A nanobody against an antibiotic biosynthesis monooxygenase

A surface where nonpolar side chains lie among charged ones poses a double problem: a binder has to cover the greasy parts without stranding polar groups away from water. The site here, formed by helices, strands and a loop of an antibiotic biosynthesis monooxygenase from an Acetobacteraceae bacterium, is such a surface. All structures, along with every gain, loss or tie reported, are computational estimates and not measurements.

Target: MAAKAKVTQTSAQRAHKAENKGKDAPKSLYAVITALPGHEAEVSKLLDGMAKNVRAEKGCVRYEIYTLASDPKVFHVEESYKNDKAFQAHVSQEYGKKFNEAIKPIVKDGAAEVVFLTNQK

Starting nanobody: QVQLQESGGGLVQAGGSLRLSCAASGGFSGGLNMGWFRQAPGKEREFVAASTSARGRTYYADSVRGRFTISRDNAKNTVYLEMNSLKPEDTAVYYCAAGWIPPYYLDVAPQYGFWGQGTQVTVSS

Backbone model:
Amino acid sequence: MAAKAKVTQTSAQRAHKAENKGKDAPKSLYAVITALPGHEAEVSKLLDGMAKNVRAEKGCVRYEIYTLASDPKVFHVEESYKNDKAFQAHVSQEYGKKFNEAIKPIVKDGAAEVVFLTNQK
Amino acid sequence: QVQLQESGGGLVQAGGSLRLSCAASGGFSGGLNMGWFRQAPGKEREFVAASTSARGRTYYADSVRGRFTISRDNAKNTVYLEMNSLKPEDTAVYYCAAGWIPPYYLDVAPQYGFWGQGTQVTVSS
Repeated sequence: MAAKAKVTQTSAQRAHKAENKGKDAPKSLYAVITALPGHEAEVSKLLDGMAKNVRAEKGCVRYEIYTLASDPKVFHVEESYKNDKAFQAHVSQEYGKKFNEAIKPIVKDGAAEVVFLTNQK
Repeated sequence: QVQLQESGGGLVQAGGSLRLSCAASGGFSGGLNMGWFRQAPGKEREFVAASTSARGRTYYADSVRGRFTISRDNAKNTVYLEMNSLKPEDTAVYYCAAGWIPPYYLDVAPQYGFWGQGTQVTVSS
């Protein structure tokens, strides 16, 4: 760790600082869940239940559910957690495991798709 | 917590073979796509291969296509990387990675949410 902390260490110090900031920075993402035809209402209900659990997590900053304006089968969930540790705690929850099992037979490819984002600020 | 543990690294002569394993454990269920990245000294981490949870599709970097094979054992929650015809330029730390990544981002390291600690592969000439 320390070898590059000195003067050209400016680059190493910046890289080390950026790495630490990344772990402490909010962990933001969006999830896309595409209901199979005829399963939109069930996916919506499962997401409502998931939202209640996730919003109660101490580390949850944002959990908002939308559908595409053009296609109500495509659910878009905007999520943020206080930091990476909070995100890792979130994905370890038993209710999340149960949610993933429940959507498997009723969504495209049996799972949500998740894309990580970098907070602009 | 979701944890990934790599094994199978080591020293091998050029032209040889090696098999890496990555076991996933923790409080997740299915749906995770899993892949391998590698990083040689002084280089950026690069994509090697990935296997999707749905349909078991496989994707390879051009530099390893035809030589490396990724596979899954869902019963053991484990993915494998069989590396044949190894070259000195394959020398790197190999990292297992997992996430619910859409297929078009499977080669994008920052999109993987879970990472192993890495295993060293050294190919001597």

Numbering runs sequentially along each chain, not by an antibody scheme. In the starting model, the binder's CDR3 supplies most of the interface. Its W100, P102, Y105 and Q111 lie along the target strand from E113 to F116, while its G113 and F114 meet the helical Q88, with W100 and F114 also reaching V91. From CDR2, A54 and R55 engage target D109, and the binder's Q1 makes a backbone hydrogen bond to target S92. This is the initial working design.

The first variant, F28->L in CDR1, is a far poorer predicted binder. F28 only grazes target K97, yet with leucine the complex cannot be modelled reliably. So faint a contact does not explain the loss; the ring may help shape the loop.

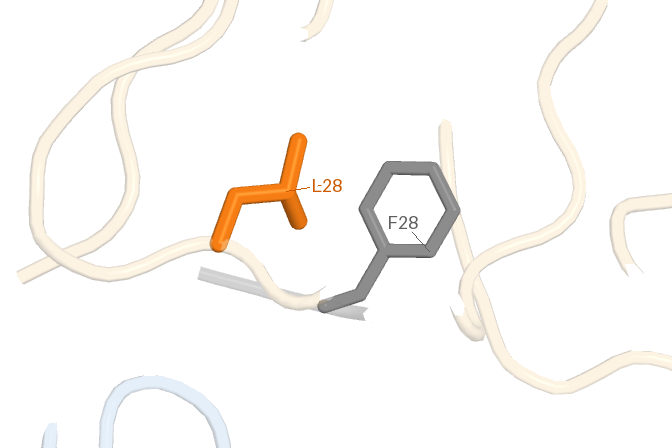
F28->L, with no target residue near enough to draw; close-ups show the old side chain in gray, the new one in orange and target residues in blue. The close-ups each come from a single predicted structure, whose polar contacts are dashed; the discussion ignores those that don't recur across predictions.

P102->L, in CDR3, comes out far behind in the prediction. The proline rests against target E113 and V115, and the leucine variant finds no dependable pose. Proline is compact and restricts its own backbone, so its replacement may disturb both the fit and the bend of the loop.

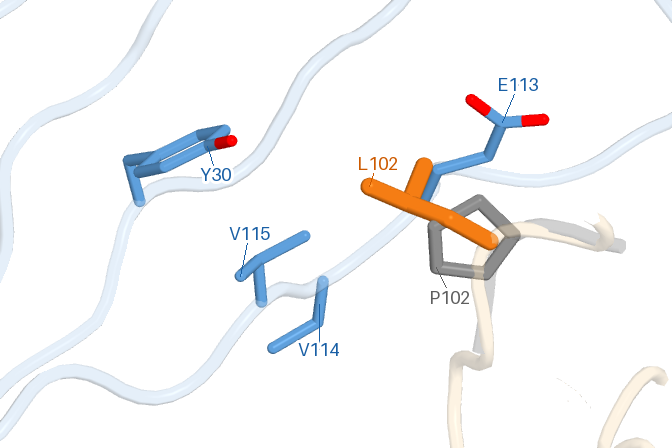
P102->L laid onto the earlier pose, with target Y30, E113, V114 and V115.

F114->H, also in CDR3, brings a large predicted loss. The phenyl ring lies against target Q88 and V91, whereas histidine leaves the binder's placement uncertain. A smaller, more polar ring is plausibly a worse cover for valine.

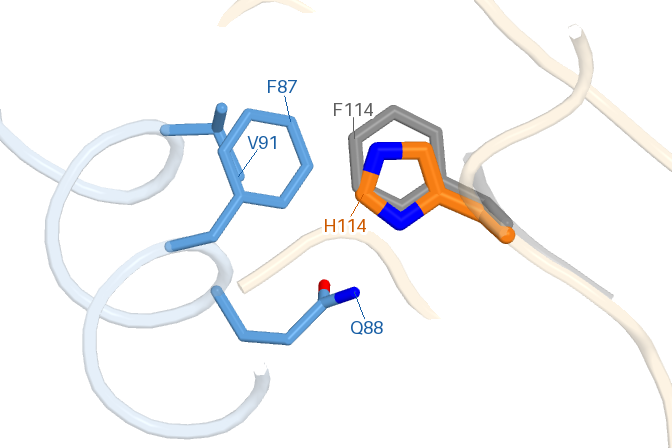
F114->H laid onto the earlier pose, with target F87, Q88 and V91.

At the same position, F114->L is predicted to impair binding severely. No credible complex replaces the packing on target Q88 and V91. Since leucine is also nonpolar, the size and flat face of phenylalanine seem to matter as well.

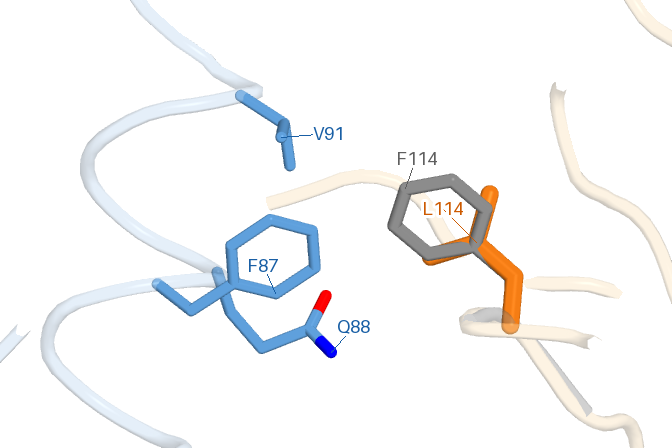
F114->L laid onto the earlier pose, with target F87, Q88 and V91.

G27->S, in CDR1, is predicted to be strongly deleterious. The glycine merely brushes target K97, and the serine variant has no well-defined binding mode. Glycine can adopt backbone angles that other residues disfavor, which this loop may need.

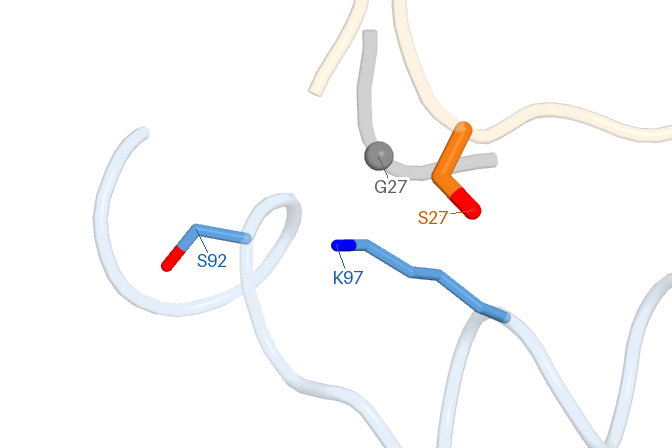
G27->S, with target S92 and K97.

With W100->Y in CDR3, the prediction falls far behind the working design. Tryptophan spans target V91 and V114 and shares a backbone-to-backbone hydrogen bond with V114. Tyrosine gives no trustworthy pose, perhaps because a single ring cannot bridge the helix and strand as well.

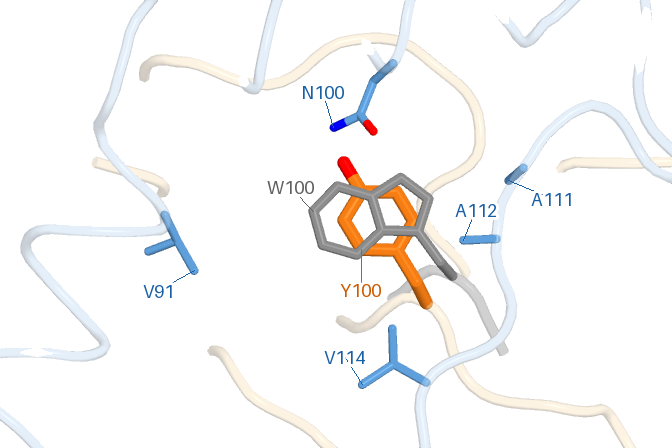
W100->Y, with target V91, N100, A111, A112 and V114.

The CDR1 mutation S29->L makes a much poorer predicted binder. Serine sits at the fringe of target N100 and E101, and with leucine the docking becomes unreliable. A bulky nonpolar group may be ill suited to these polar neighbors, though the contacts say little.

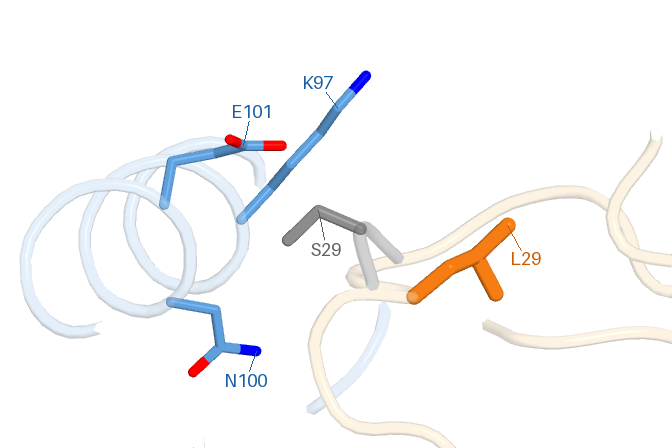
S29->L laid onto the earlier pose, with target K97, N100 and E101.

For I101->K, in CDR3, the predicted loss is large. Isoleucine has only a light contact with target V114, and the lysine variant does not settle into a convincing complex. A long, charged side chain could be costly in these largely nonpolar surroundings.

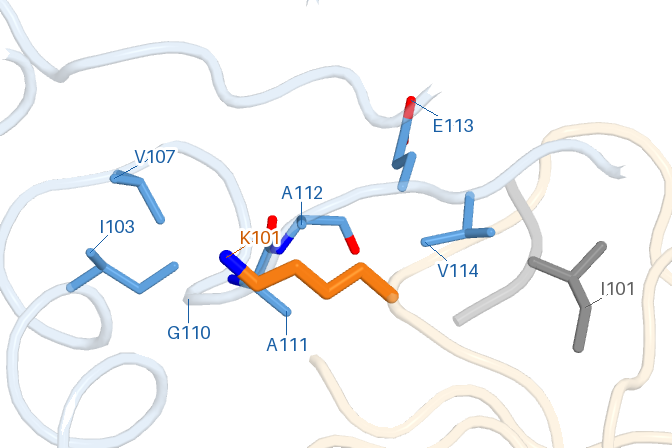
I101->K laid onto the earlier pose, with target I103, V107, G110, A111, A112, E113 and V114.

Y105->L and Y112->V, made together in CDR3, are predicted to impair binding greatly. Y105 lies on target V115 and Y112 skims F116, but the variant cannot be placed with confidence. Two aromatic rings disappear at once, so neither mutation can be blamed alone.

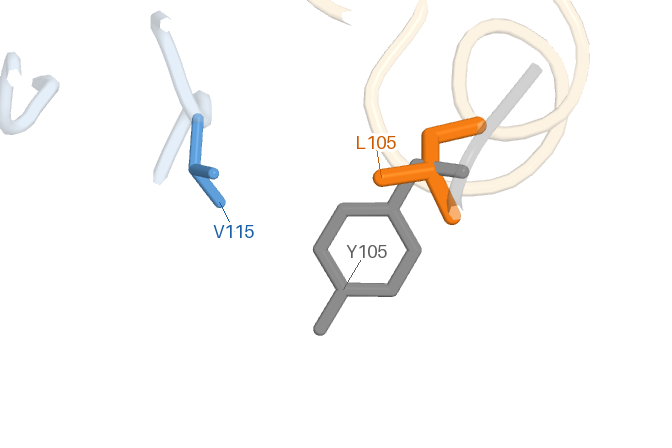
Y105->L laid onto the earlier pose, with target V115.

Another pair, S29->N in CDR1 and F114->Y in CDR3, comes out far behind in the prediction. No firm pose succeeds the serine's faint contact with target N100 and E101 or the phenylalanine's packing on Q88 and V91. Both side chains grow, and either the new amide or the added hydroxyl could be responsible.

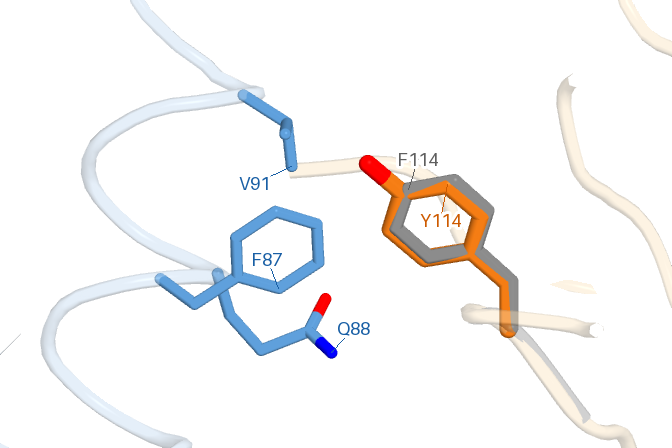
F114->Y laid onto the earlier pose, with target F87, Q88 and V91.

G113->A, in CDR3, is predicted to improve binding. Glycine offers a backbone hydrogen bond to target Q88; with alanine the pose shifts, and the contact seen is instead with target F116. The added methyl group probably supplies nonpolar surface where glycine has none. This variant becomes the working design.

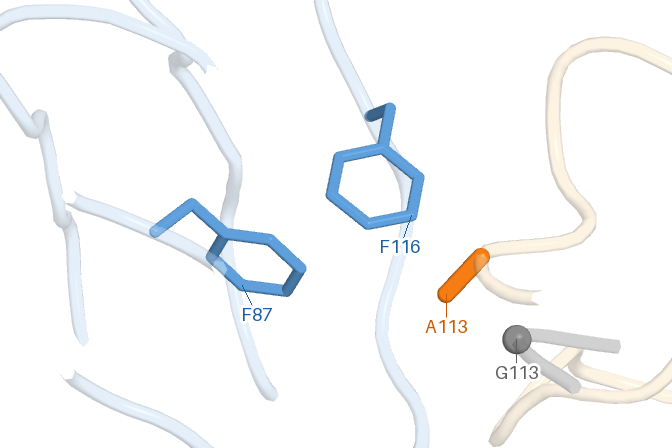
G113->A, with target F87 and F116.

Repeated on this background, G27->S gives a large predicted loss. Glycine lightly touches target V91, S92 and K97, while serine keeps only the brush with K97. The binder moves, losing the hydrogen bond from its Q1 to target S92 and the packing of its W100 on V91. These wider effects support a role for glycine in positioning the loop.

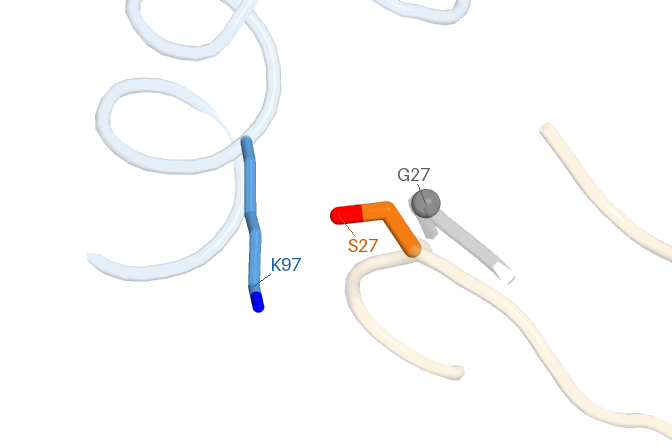
G27->S, with target K97.

W100->Y, also revisited with A113 present, is predicted to be highly deleterious. Tyrosine retains the packing and backbone hydrogen bond at target V114 but touches A111 in place of V91, and the binder's Q1 loses its bond to S92. Pairing with the strand thus appears insufficient without tryptophan's reach to the helix.

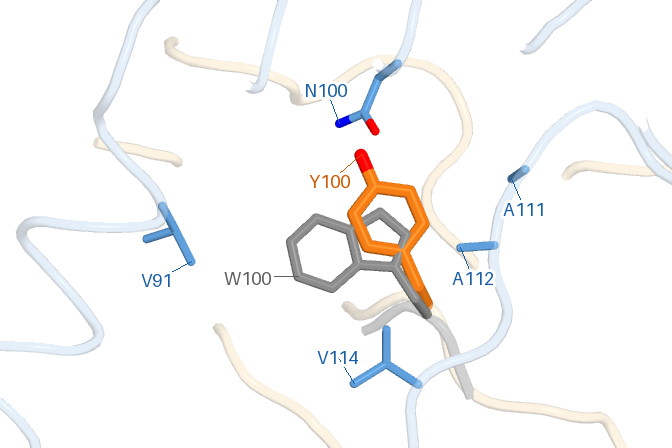
W100->Y, with target V91, N100, A111, A112 and V114.

G30->S in CDR1, combined with Y104->R in CDR3, comes out ahead in the prediction. Neither original residue has a consistent contact with the target. In a shifted pose, the binder's S30 rests against target K104 and its R104 hydrogen-bonds to target Y30. Arginine's length and hydrogen-bond donors may suit that tyrosine, but the gain cannot be divided between the mutations. Both enter the working design.

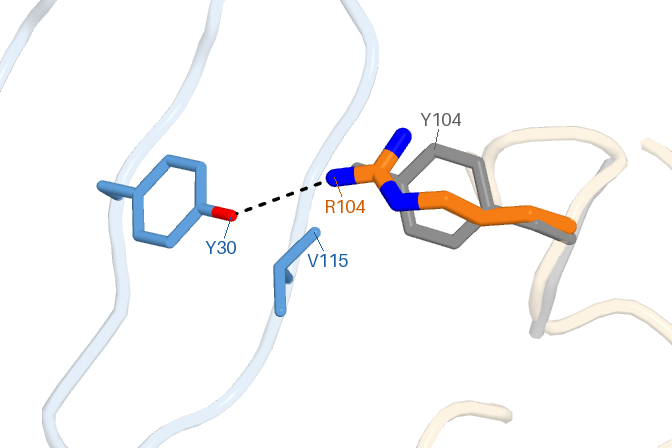
Y104->R, with target Y30 and V115.

P102->S is predicted to impair binding sharply. Proline's packing on target E113 and V115 dwindles to glancing contacts with E113 and V114 as the pose changes. With both a larger and a smaller replacement faring badly, the ring's particular shape and rigidity look important.

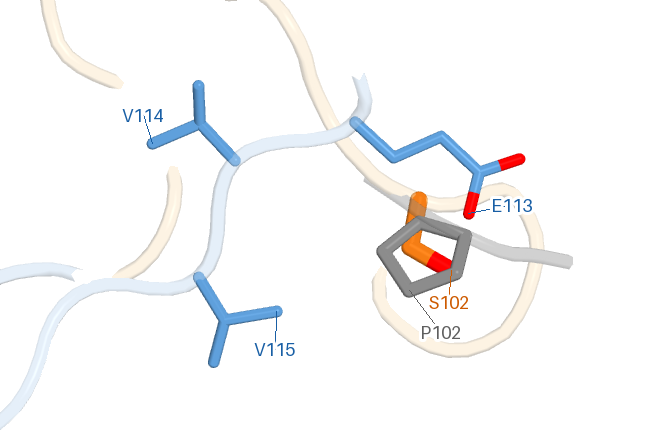
P102->S, with target E113, V114 and V115.

The single mutation Y105->M yields a poorer predicted binder. Methionine still lies against target V115, as tyrosine does, although the pose shifts. The retained contact does not account for the drop; a rigid ring may simply hold this spot better than a flexible chain.

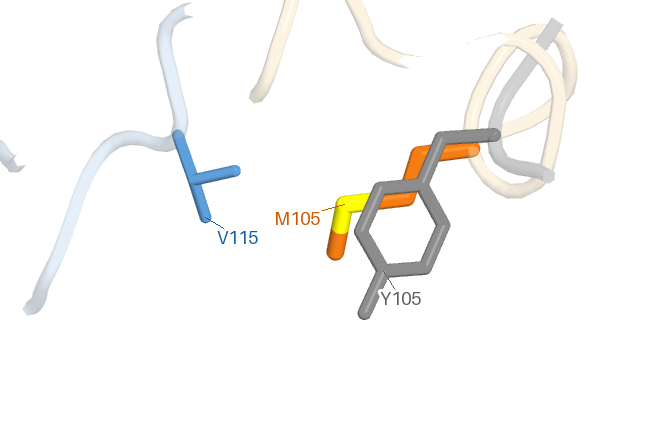
Y105->M, with target V115.

I101->T brings a predicted gain. Threonine, like isoleucine, only just reaches target V114, but elsewhere the binder's F28 now packs against target N100. Unlike lysine, threonine is short, uncharged and keeps isoleucine's branching next to the backbone, which may let the loops settle more favorably. The local contact itself offers no explanation. The mutation is carried forward.

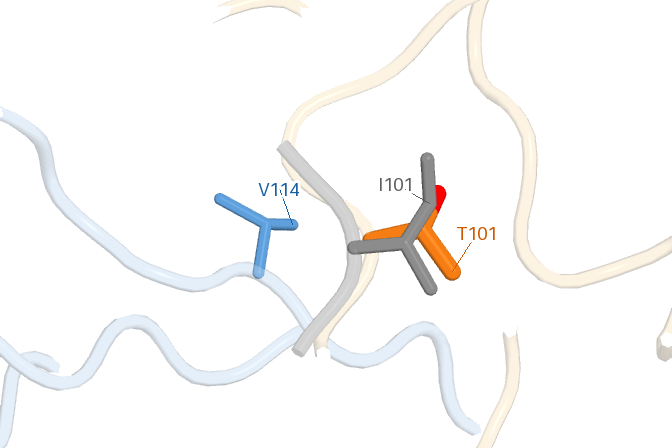
I101->T, with target V114.

The best design overall therefore carries G30->S, I101->T, Y104->R and G113->A. It is a far better predicted binder than the start, and its interface is modelled with confidence.

Final nanobody: QVQLQESGGGLVQAGGSLRLSCAASGGFSSGLNMGWFRQAPGKEREFVAASTSARGRTYYADSVRGRFTISRDNAKNTVYLEMNSLKPEDTAVYYCAAGWTPPRYLDVAPQYAFWGQGTQVTVSS

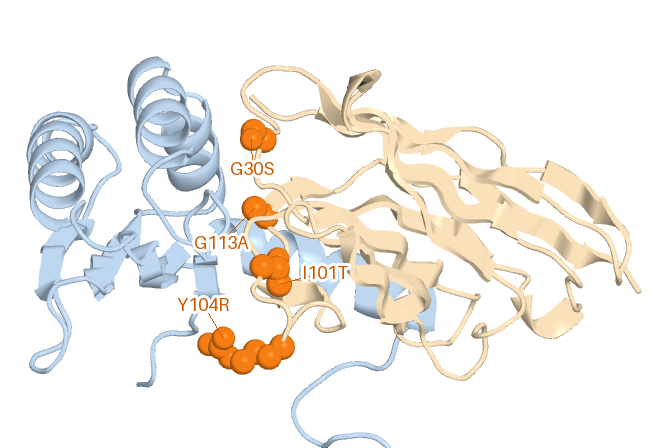
The whole final complex, with the target in pale blue, the binder in pale orange and the side chains that differ from the start as orange spheres.

Against this target, the predictions favor a CDR3 that holds the E113 to F116 strand and the neighboring helix together. Binder position 100 favors tryptophan, spanning target V91 and V114 while pairing with the V114 backbone. Position 102 favors proline against E113 and V115, position 105 tyrosine on V115, and position 114 phenylalanine on Q88 and V91. Alanine at 113 suits target F87 and F116 and, in the final model, also makes the backbone hydrogen bond to Q88. Position 101 does best with short, neutral threonine.

Around this core, the binder's F28 packs on target K97 and N100. Its Q111 lies on V115 and F116 and hydrogen-bonds to the F116 backbone, while A54 and the R55 salt bridge hold D109, though these three positions remain untested. The binder's S30 and R104 are favored only as a pair, and their contacts are not among the steady ones in the final model.

The predictions argue against trading the interface aromatics for smaller or more flexible side chains, replacing the proline at 102, or putting a long charged residue at 101. In CDR1 they favor keeping glycine at 27, phenylalanine at 28 and a small residue at 29, a reminder that a position can matter even when it scarcely touches the target.